The binder covered a mostly helical face of a DUF86 domain-containing protein, where a strip of nonpolar side chains ran between charged residues and loops. The starting design was a 71-residue minibinder that laid its first helix along this strip and added contacts from its second. All structures and binding effects here were computed from models of the complex, and none was measured.

Target sequence: MRDNKLYLKDILDAMSAIERFVEGVDFENFKNNDEKSSAVIKKFEIIGEAAKNIPEDIRQMYPDVPWKEMSMFRDKLVHFYFGMKYEIIWATIKDVIPQLKPVIRKILDDLEAGK

Starting binder sequence: DDDDSEYIASILQYAIRILAAAARRRRGGSSKRARRAIKKFLKIIDDFIEEDPNEEFREAREMLEKLLKAV

Modelled complex:
């Protein structure tokens, strides 16, 4: 029970860190900056690992959340492919993270409110 | 490069499924952002199809087109 709130906080913190890492950064800078791109990939690994550990009862309470896809995205990122995956990662940062983060925050708020 | 195409297609499909789930939970002005995101992923897929036409990219493209019509 306490561990599932911690995993949700880990997901939110990782998403926030990704947003900070790319603040004021364009795609070419992101692609060519190994330090930033590696840091972002590590945060996606944290997101995926935390999603993997969300208990089944929480997953069933929020079945529209893509828990499995979040963990599988991480699994594919560890197969590092030069050039092409940066476009997918970048689009995920810019267009998916801002849409998914409020959903995860709502779930954490619901759980902290006691149900 | 054949193995790379399969990995790239699977990454795209997972990103697409995440985006689809997020879009279903959003309403109103959020639909405009979701449509914009879907169109960006369509452009990415079209670039991959141009370089390497394969069925997995075409299937991912079909999923995005259906999602765009639903939003």
């Amino acid at each position: 029970m306490r561990d599932n709130k911690l995993y949700l906080k880990d997901i939110l913190d990782a998403m926030s860190a990704i947003e900070r890492f790319v603040e004021g950064v364009d795609f070419e800078n992101f692609k060519n900056n190994d330090e930033k791109s590696s840091a972002v990939i590590k945060k996606f690994e944290i997101i995926g690992e935390a999603a993997k550990n969300i208990p089944e009862d929480i997953r069933q309470m929020y079945p529209d959340v893509p828990w499995k896809e979040m963990s599988m995205f991480r699994d594919k990122l560890v197969h590092f492919y030069f050039g092409m995956k940066y476009e997918i990662i970048w689009a995920t940062i810019k267009d998916v993270i801002p849409q998914l983060k409020p959903v995860i925050r709502k779930i954490l708020d619901d759980l902290e409110a006691g149900k | 490069d054949d193995d790379d195409s399969e990995y790239i297609a699977s990454i795209l499909q997972y990103a697409i499924r995440i985006l689809a789930a997020a879009a279903r939970r959003r309403r109103g002005g959020s639909s405009k952002r979701a449509r914009r995101a879907i169109k960006k992923f369509l452009k990415i897929i079209d670039d991959f199809i141009e370089e390497d036409p394969n069925e997995e990219f075409r299937e991912a493209r079909e999923m995005l087109e259906k999602l765009l019509k639903a939003v």

The strip included target Met70, Phe73, Ile88, Val96 and Leu100, with Glu69, Lys76 and Asp95 along its edges. Each variant was made from the best design so far, called the template, which at first was the starting design.

A15K+A37V replaced two binder alanines, Ala15 against target Phe73 and Ala37 against target Asp95. The binder with this pair was predicted to be a far weaker hit than the template. It could not be placed reliably on the target. A charged lysine probably suited the nonpolar strip poorly, although the valine may have contributed.

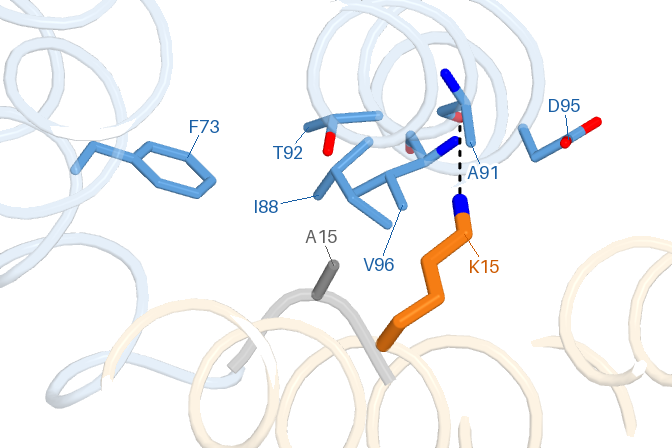
A15K is shown near target Phe73, Ile88 and Val96, with the old side chain gray, the new one orange and the target's residues blue. Only one of the repeated predictions is pictured each time, with dashes for its possible hydrogen bonds; the text follows the consensus of the predictions, so the two can differ.

F48M changed a phenylalanine on the binder's second helix that rested on target Met84 and Ile88. The prediction for this variant was that it bound worse. Its position on the target became uncertain, perhaps because flexible methionine supported this patch less well than a rigid ring.

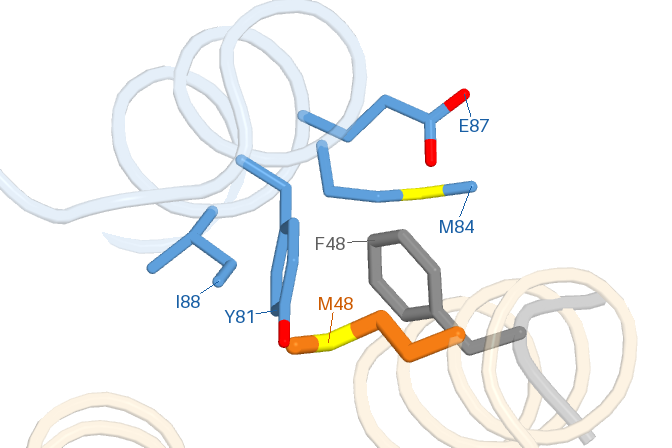
F48M is shown beside target Met84, Glu87 and Ile88.

A22M lengthened a first-helix side chain that touched target Gln99 and Leu100. The modeled complex suggested that binding was about the same, and the template was kept. The methionine held both contacts and reached target Pro66, while binder Arg25 gained a salt bridge to target Asp64. There appeared to be room for a flexible chain, but little benefit in filling it.

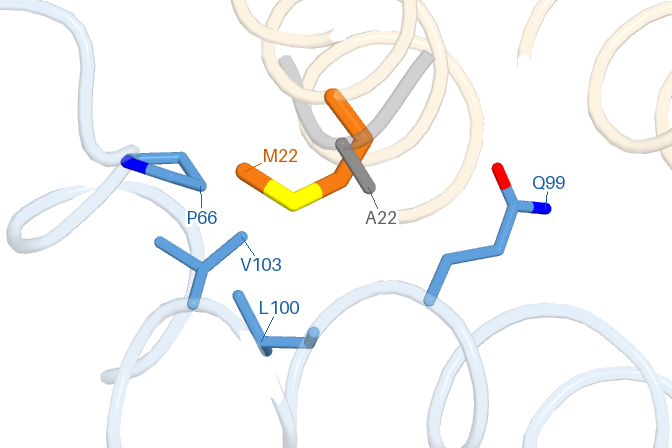
A22M is shown with target Pro66, Gln99, Leu100 and Val103.

L12K+F41M altered binder Leu12, which lay against target Ile88, and binder Phe41, which covered target Ala91 and Val96. There was reason to expect much weaker binding from the pair. No dependable arrangement of the complex emerged. Either the charge beside a nonpolar residue or the loss of the ring could have been responsible.

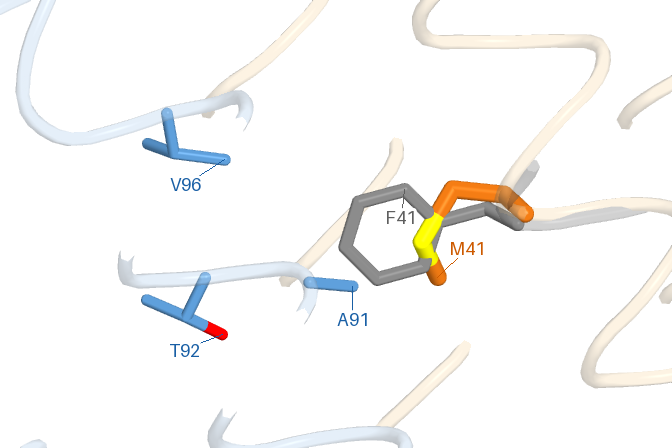
F41M is shown next to target Ala91, Thr92 and Val96.

Y7M+S10G changed two first-helix residues that touched target Lys76, with the tyrosine also meeting target His79. Swapping them in was predicted to leave a weaker binder. The model gave no trustworthy contacts. Losing the aromatic surface may have mattered, as may glycine's tendency to destabilize a helix.

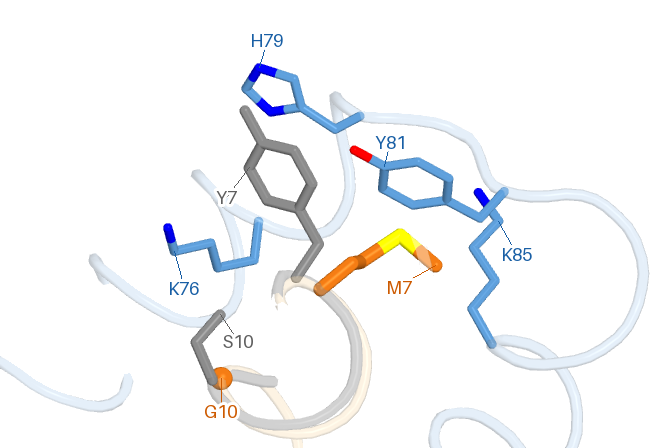
Y7M+S10G is laid onto the earlier design's pose, near target Lys76, His79 and Tyr81.

I11L rearranged the branching of a binder side chain set among target Phe73, Lys76 and Ile88. With I11L, the binder was expected to bind more tightly, and this variant became the template. Leucine kept those neighbors and added target Leu77, suggesting a better fit from the same nonpolar volume. The salt bridge from binder Arg25 to target Asp64 also appeared, though it had brought no evident gain with A22M.

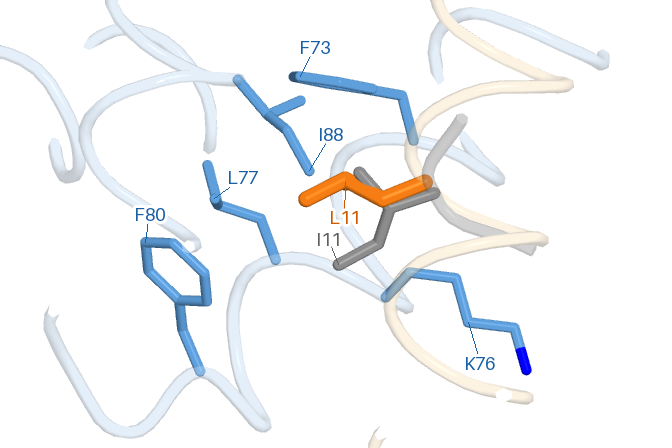
I11L is shown among target Phe73, Lys76, Leu77 and Ile88.

Y7Q+F41V removed two binder rings: Tyr7, now against target Lys76, His79 and Phe80, and Phe41, over target Ala91 and Val96. The resulting binder was computed to be a far weaker hit than the template. It had no well-defined placement. Stripping aromatic surface from both helices was a plausible cause, but the two effects could not be separated.

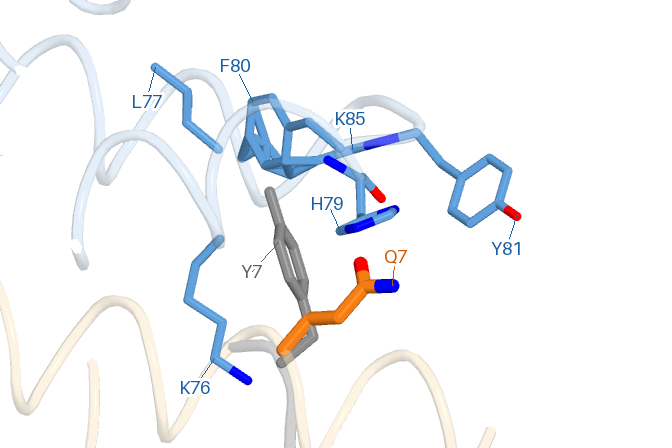
Y7Q is overlaid on the earlier design's pose, with target Lys76, His79 and Phe80.

A37G removed the second-helix methyl group that leaned on target Asp95. This variant was predicted to bind better, and A37G joined I11L in the template. Glycine only grazed the aspartate. It may have eased crowding beside the charged group, but no new contact explained the gain.

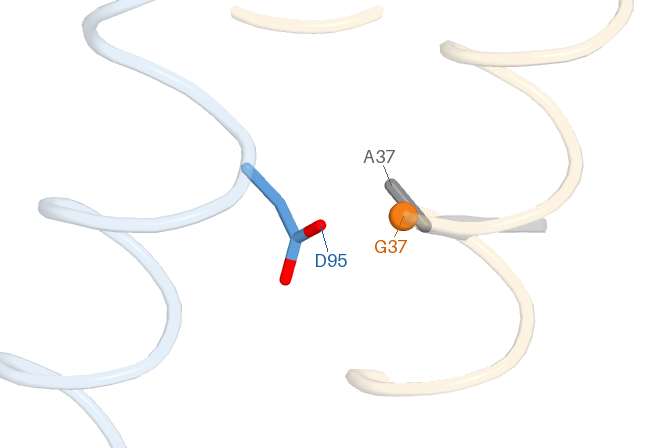
A37G is shown opposite target Asp95.

A15D put an acid in place of the binder alanine facing target Phe73. The modeled complex suggested that it greatly loosened binding. The aspartate hydrogen-bonded to target Thr92 and touched target Val96. Packing shifted elsewhere, with some gains, but binder Ser10, Leu11 and Tyr14 lost target Lys76, Leu77 and Phe73, respectively. The hydrogen bond probably could not repay the cost of burying a charge, a reading consistent with the earlier lysine variant.

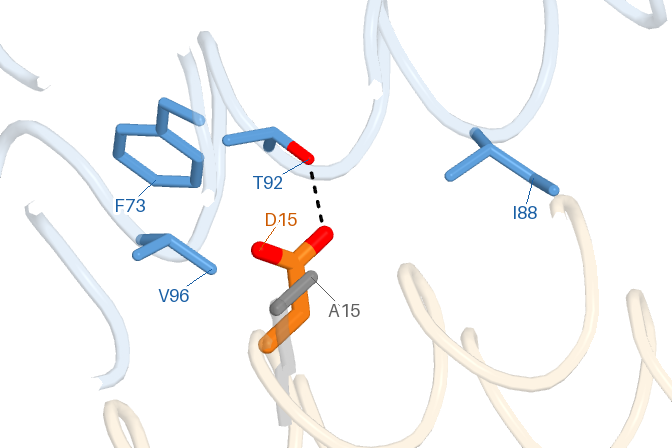
A15D is shown with target Phe73, Ile88, Thr92 and Val96.

A34N changed a second-helix alanine that just brushed target Gln99. There was reason to expect that it made binding much weaker. Asparagine formed a hydrogen bond to that glutamine, while binder Arg26 lost contact with target Val103. The new side chain may have disturbed the seating of the binder's loop, and asparagine also favors helices less than alanine does.

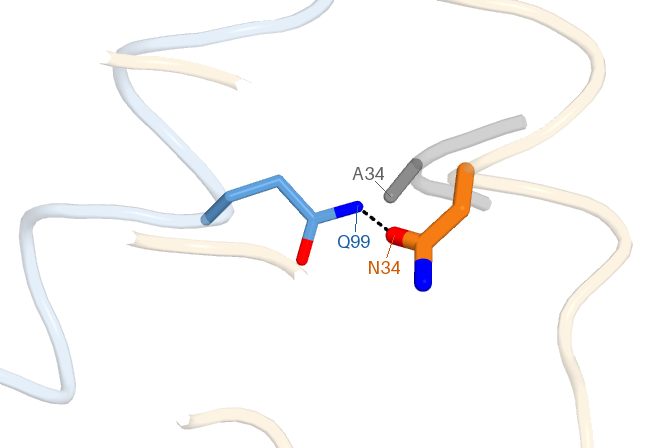
A34N is shown beside target Gln99.

I18Y+F41A enlarged binder Ile18, nestled among target Pro66, Glu69, Met70, Val96 and Leu100, and trimmed binder Phe41, over target Ala91 and Val96. The swap was predicted to leave a far weaker binder. No convincing complex was obtained. Tyrosine may have overfilled its site, alanine may have left a cavity, or both.

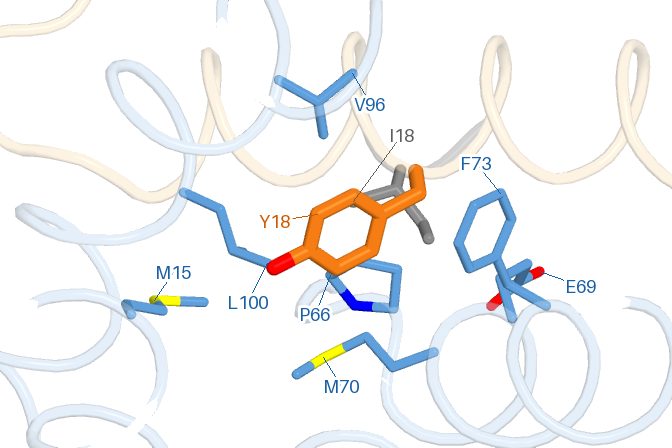
I18Y is laid onto the earlier design's pose, among target Pro66, Glu69, Met70, Val96 and Leu100.

R26P replaced the binder's loop arginine, which hydrogen-bonded to target Gln99 and lay across target Pro102 and Val103. With proline there, the binder was expected to bind much less tightly. Proline made no lasting contact, and binder Ile8, Ile18 and Arg25 lost their packing against target Met84, Leu100 and Asp64, respectively. Arginine's reach and hydrogen bonding probably anchored this end, and proline may also have reshaped the loop.

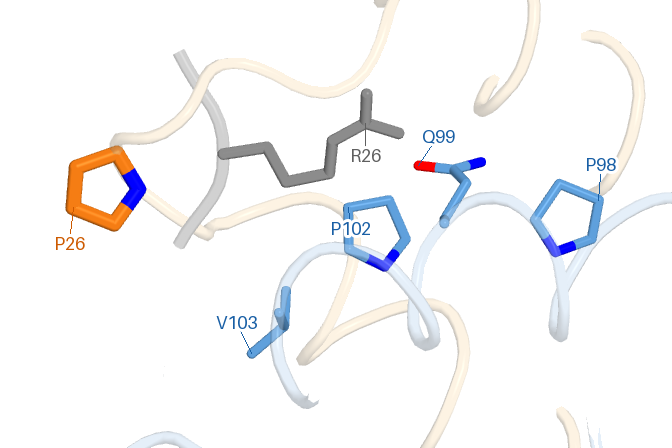
R26P is shown near target Gln99, Pro102 and Val103.

F48K changed binder Phe48, which in this template touched only target Met84. The binder with lysine was a weaker predicted hit. Lysine still reached the methionine, so no lost partner accounted for the drop. Together with F48M, this suggested that the position preferred a broad ring to a flexible chain.

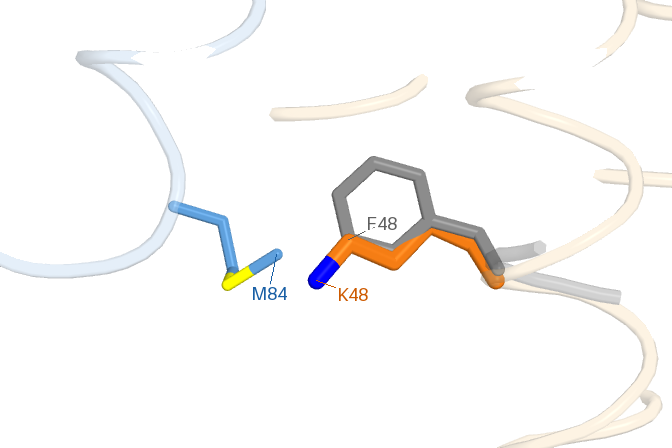
F48K is shown next to target Met84.

D4A removed an acid near the start of the binder's first helix, where it touched target Phe82. The computed verdict on this variant was that it bound far worse. Its binding geometry was unresolved, so contacts offered no explanation. The negative charge may have stabilized the helix's first turn or complemented nearby target Lys85.

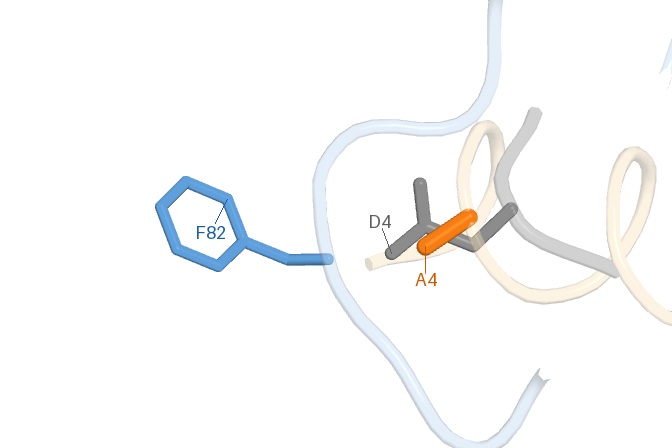
D4A is shown beside target Phe82.

A22Y placed a large ring where binder Ala22 met target Gln99 and Leu100. Modeling suggested that it sharply loosened binding compared with the template. The binder no longer settled into a clear position. Since methionine had been tolerated in an earlier template, the likely problem was rigid bulk that could not bend out of the way.

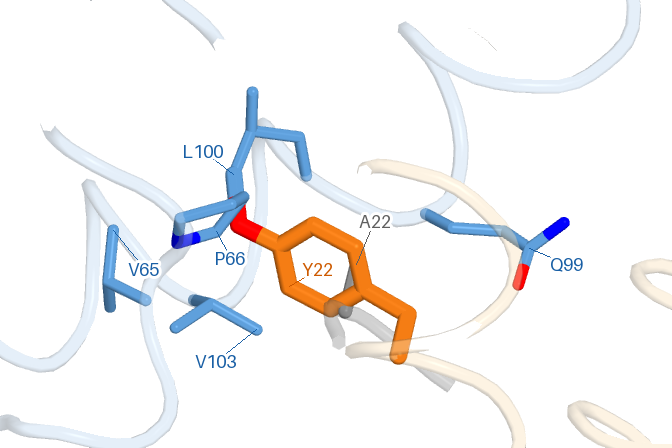
A22Y is shown with target Pro66, Gln99, Leu100 and Val103.

R33G removed a second-helix side chain that scarcely reached target Gln99. There was reason to expect neither stronger nor weaker binding, and the template stayed unchanged. Glycine remained just as marginal, and binder Lys40 lost its salt bridge to target Asp95. Neither the arginine nor that bridge seemed essential.

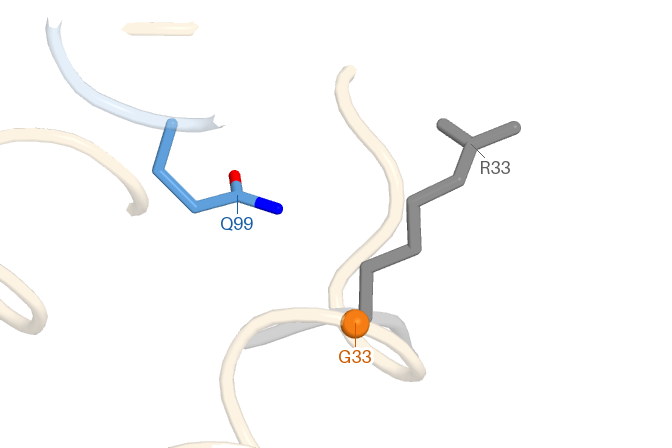
R33G is shown near target Gln99.

D4E+R25L changed both ends of the first helix. Binder Asp4 touched target Phe82, while binder Arg25 lay on target Asp64, Val65 and Val103 and formed a salt bridge with that aspartate. Swapping in the pair was predicted to give a stronger binder, and both mutations entered the template. Glutamate kept the old contact and formed a salt bridge to target Lys85, while leucine kept the arginine's packing without its bridge. Binder Asp3 and Tyr7 gained target Phe82 and Lys85, respectively, and binder Ile8 and Phe48 left target Met84. The longer acid or the nonpolar leucine beside the valines could each have helped, but neither was tried alone.

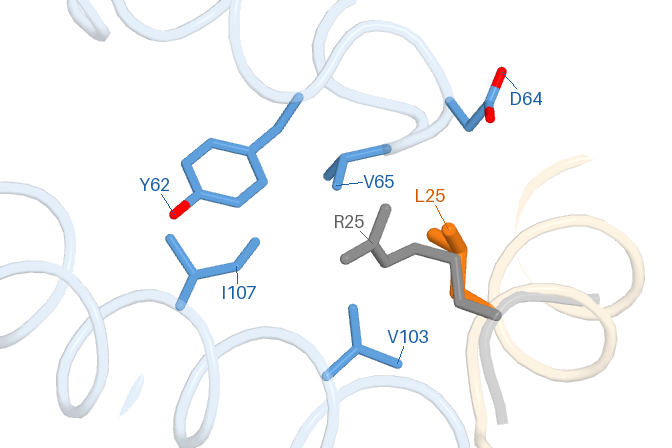
R25L is shown with target Asp64, Val65 and Val103.

S10Y+L25M altered binder Ser10, against target Lys76, and the new Leu25, against target Asp64, Val65 and Val103. With these mutations, the binder was expected to bind far less tightly. Both positions kept their partners, and binder Tyr7 lost target Lys85. The added ring might have displaced that neighboring tyrosine, but the contacts did little to explain so large a drop.

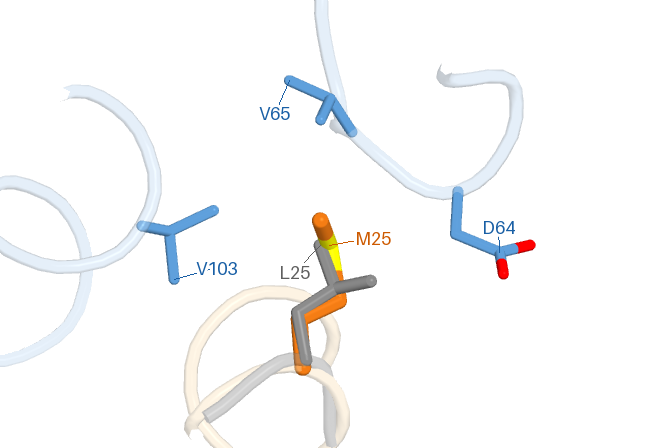
L25M is shown beside target Asp64, Val65 and Val103.

I18M put an unbranched chain where binder Ile18 sat among target Pro66, Glu69, Met70, Val96 and Leu100. The modeled complex suggested looser binding than the template's. Methionine gained target Phe73 but gave up Val96 and Leu100. Farther away, binder Asp3 and Tyr7 lost target Phe82, and the tyrosine also lost target Lys85. Isoleucine's compact, branched shape probably bridged the two sides of the strip better.

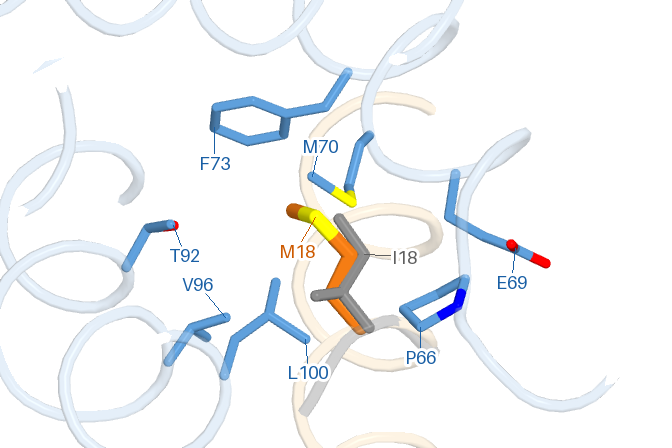
I18M is shown among target Pro66, Met70, Phe73, Val96 and Leu100.

The best design overall carried D4E+I11L+R25L+A37G. It was predicted to bind far better than the starting design, and its interface was modeled with confidence.

Final binder sequence: DDDESEYIASLLQYAIRILAAAARLRRGGSSKRARRGIKKFLKIIDDFIEEDPNEEFREAREMLEKLLKAV

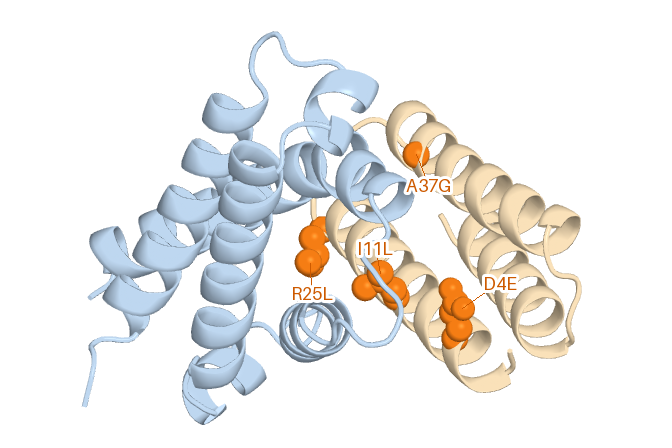
The whole final complex is shown with the target pale blue, the binder pale orange and the side chains that differ from the start as orange spheres.

The predictions favored a first helix with closely fitted nonpolar side chains: binder Leu11 against target Phe73, Leu77 and Ile88, a small, uncharged Ala15, and a branched Ile18 spanning target Met70, Val96 and Leu100. At one end they favored an acid at binder position 4, with glutamate reaching target Lys85. At the other they favored binder Arg26 across target Gln99, Pro102 and Val103, with binder Leu25 supported only in combination with Glu4. On the second helix, they preferred Ala34, Gly37 and Phe48 to the alternatives tried. Binder Tyr7, Ser10, Leu12 and Phe41 seemed worth keeping, though they were changed only in pairs, and the broadly contacting Tyr14 was never varied.

The predictions disfavored charge facing the nonpolar strip, a bulky ring at binder position 22 and proline at position 26. A new hydrogen bond or extra contact did not by itself improve predicted binding, and the gains came from mutations that left the central nonpolar packing in place.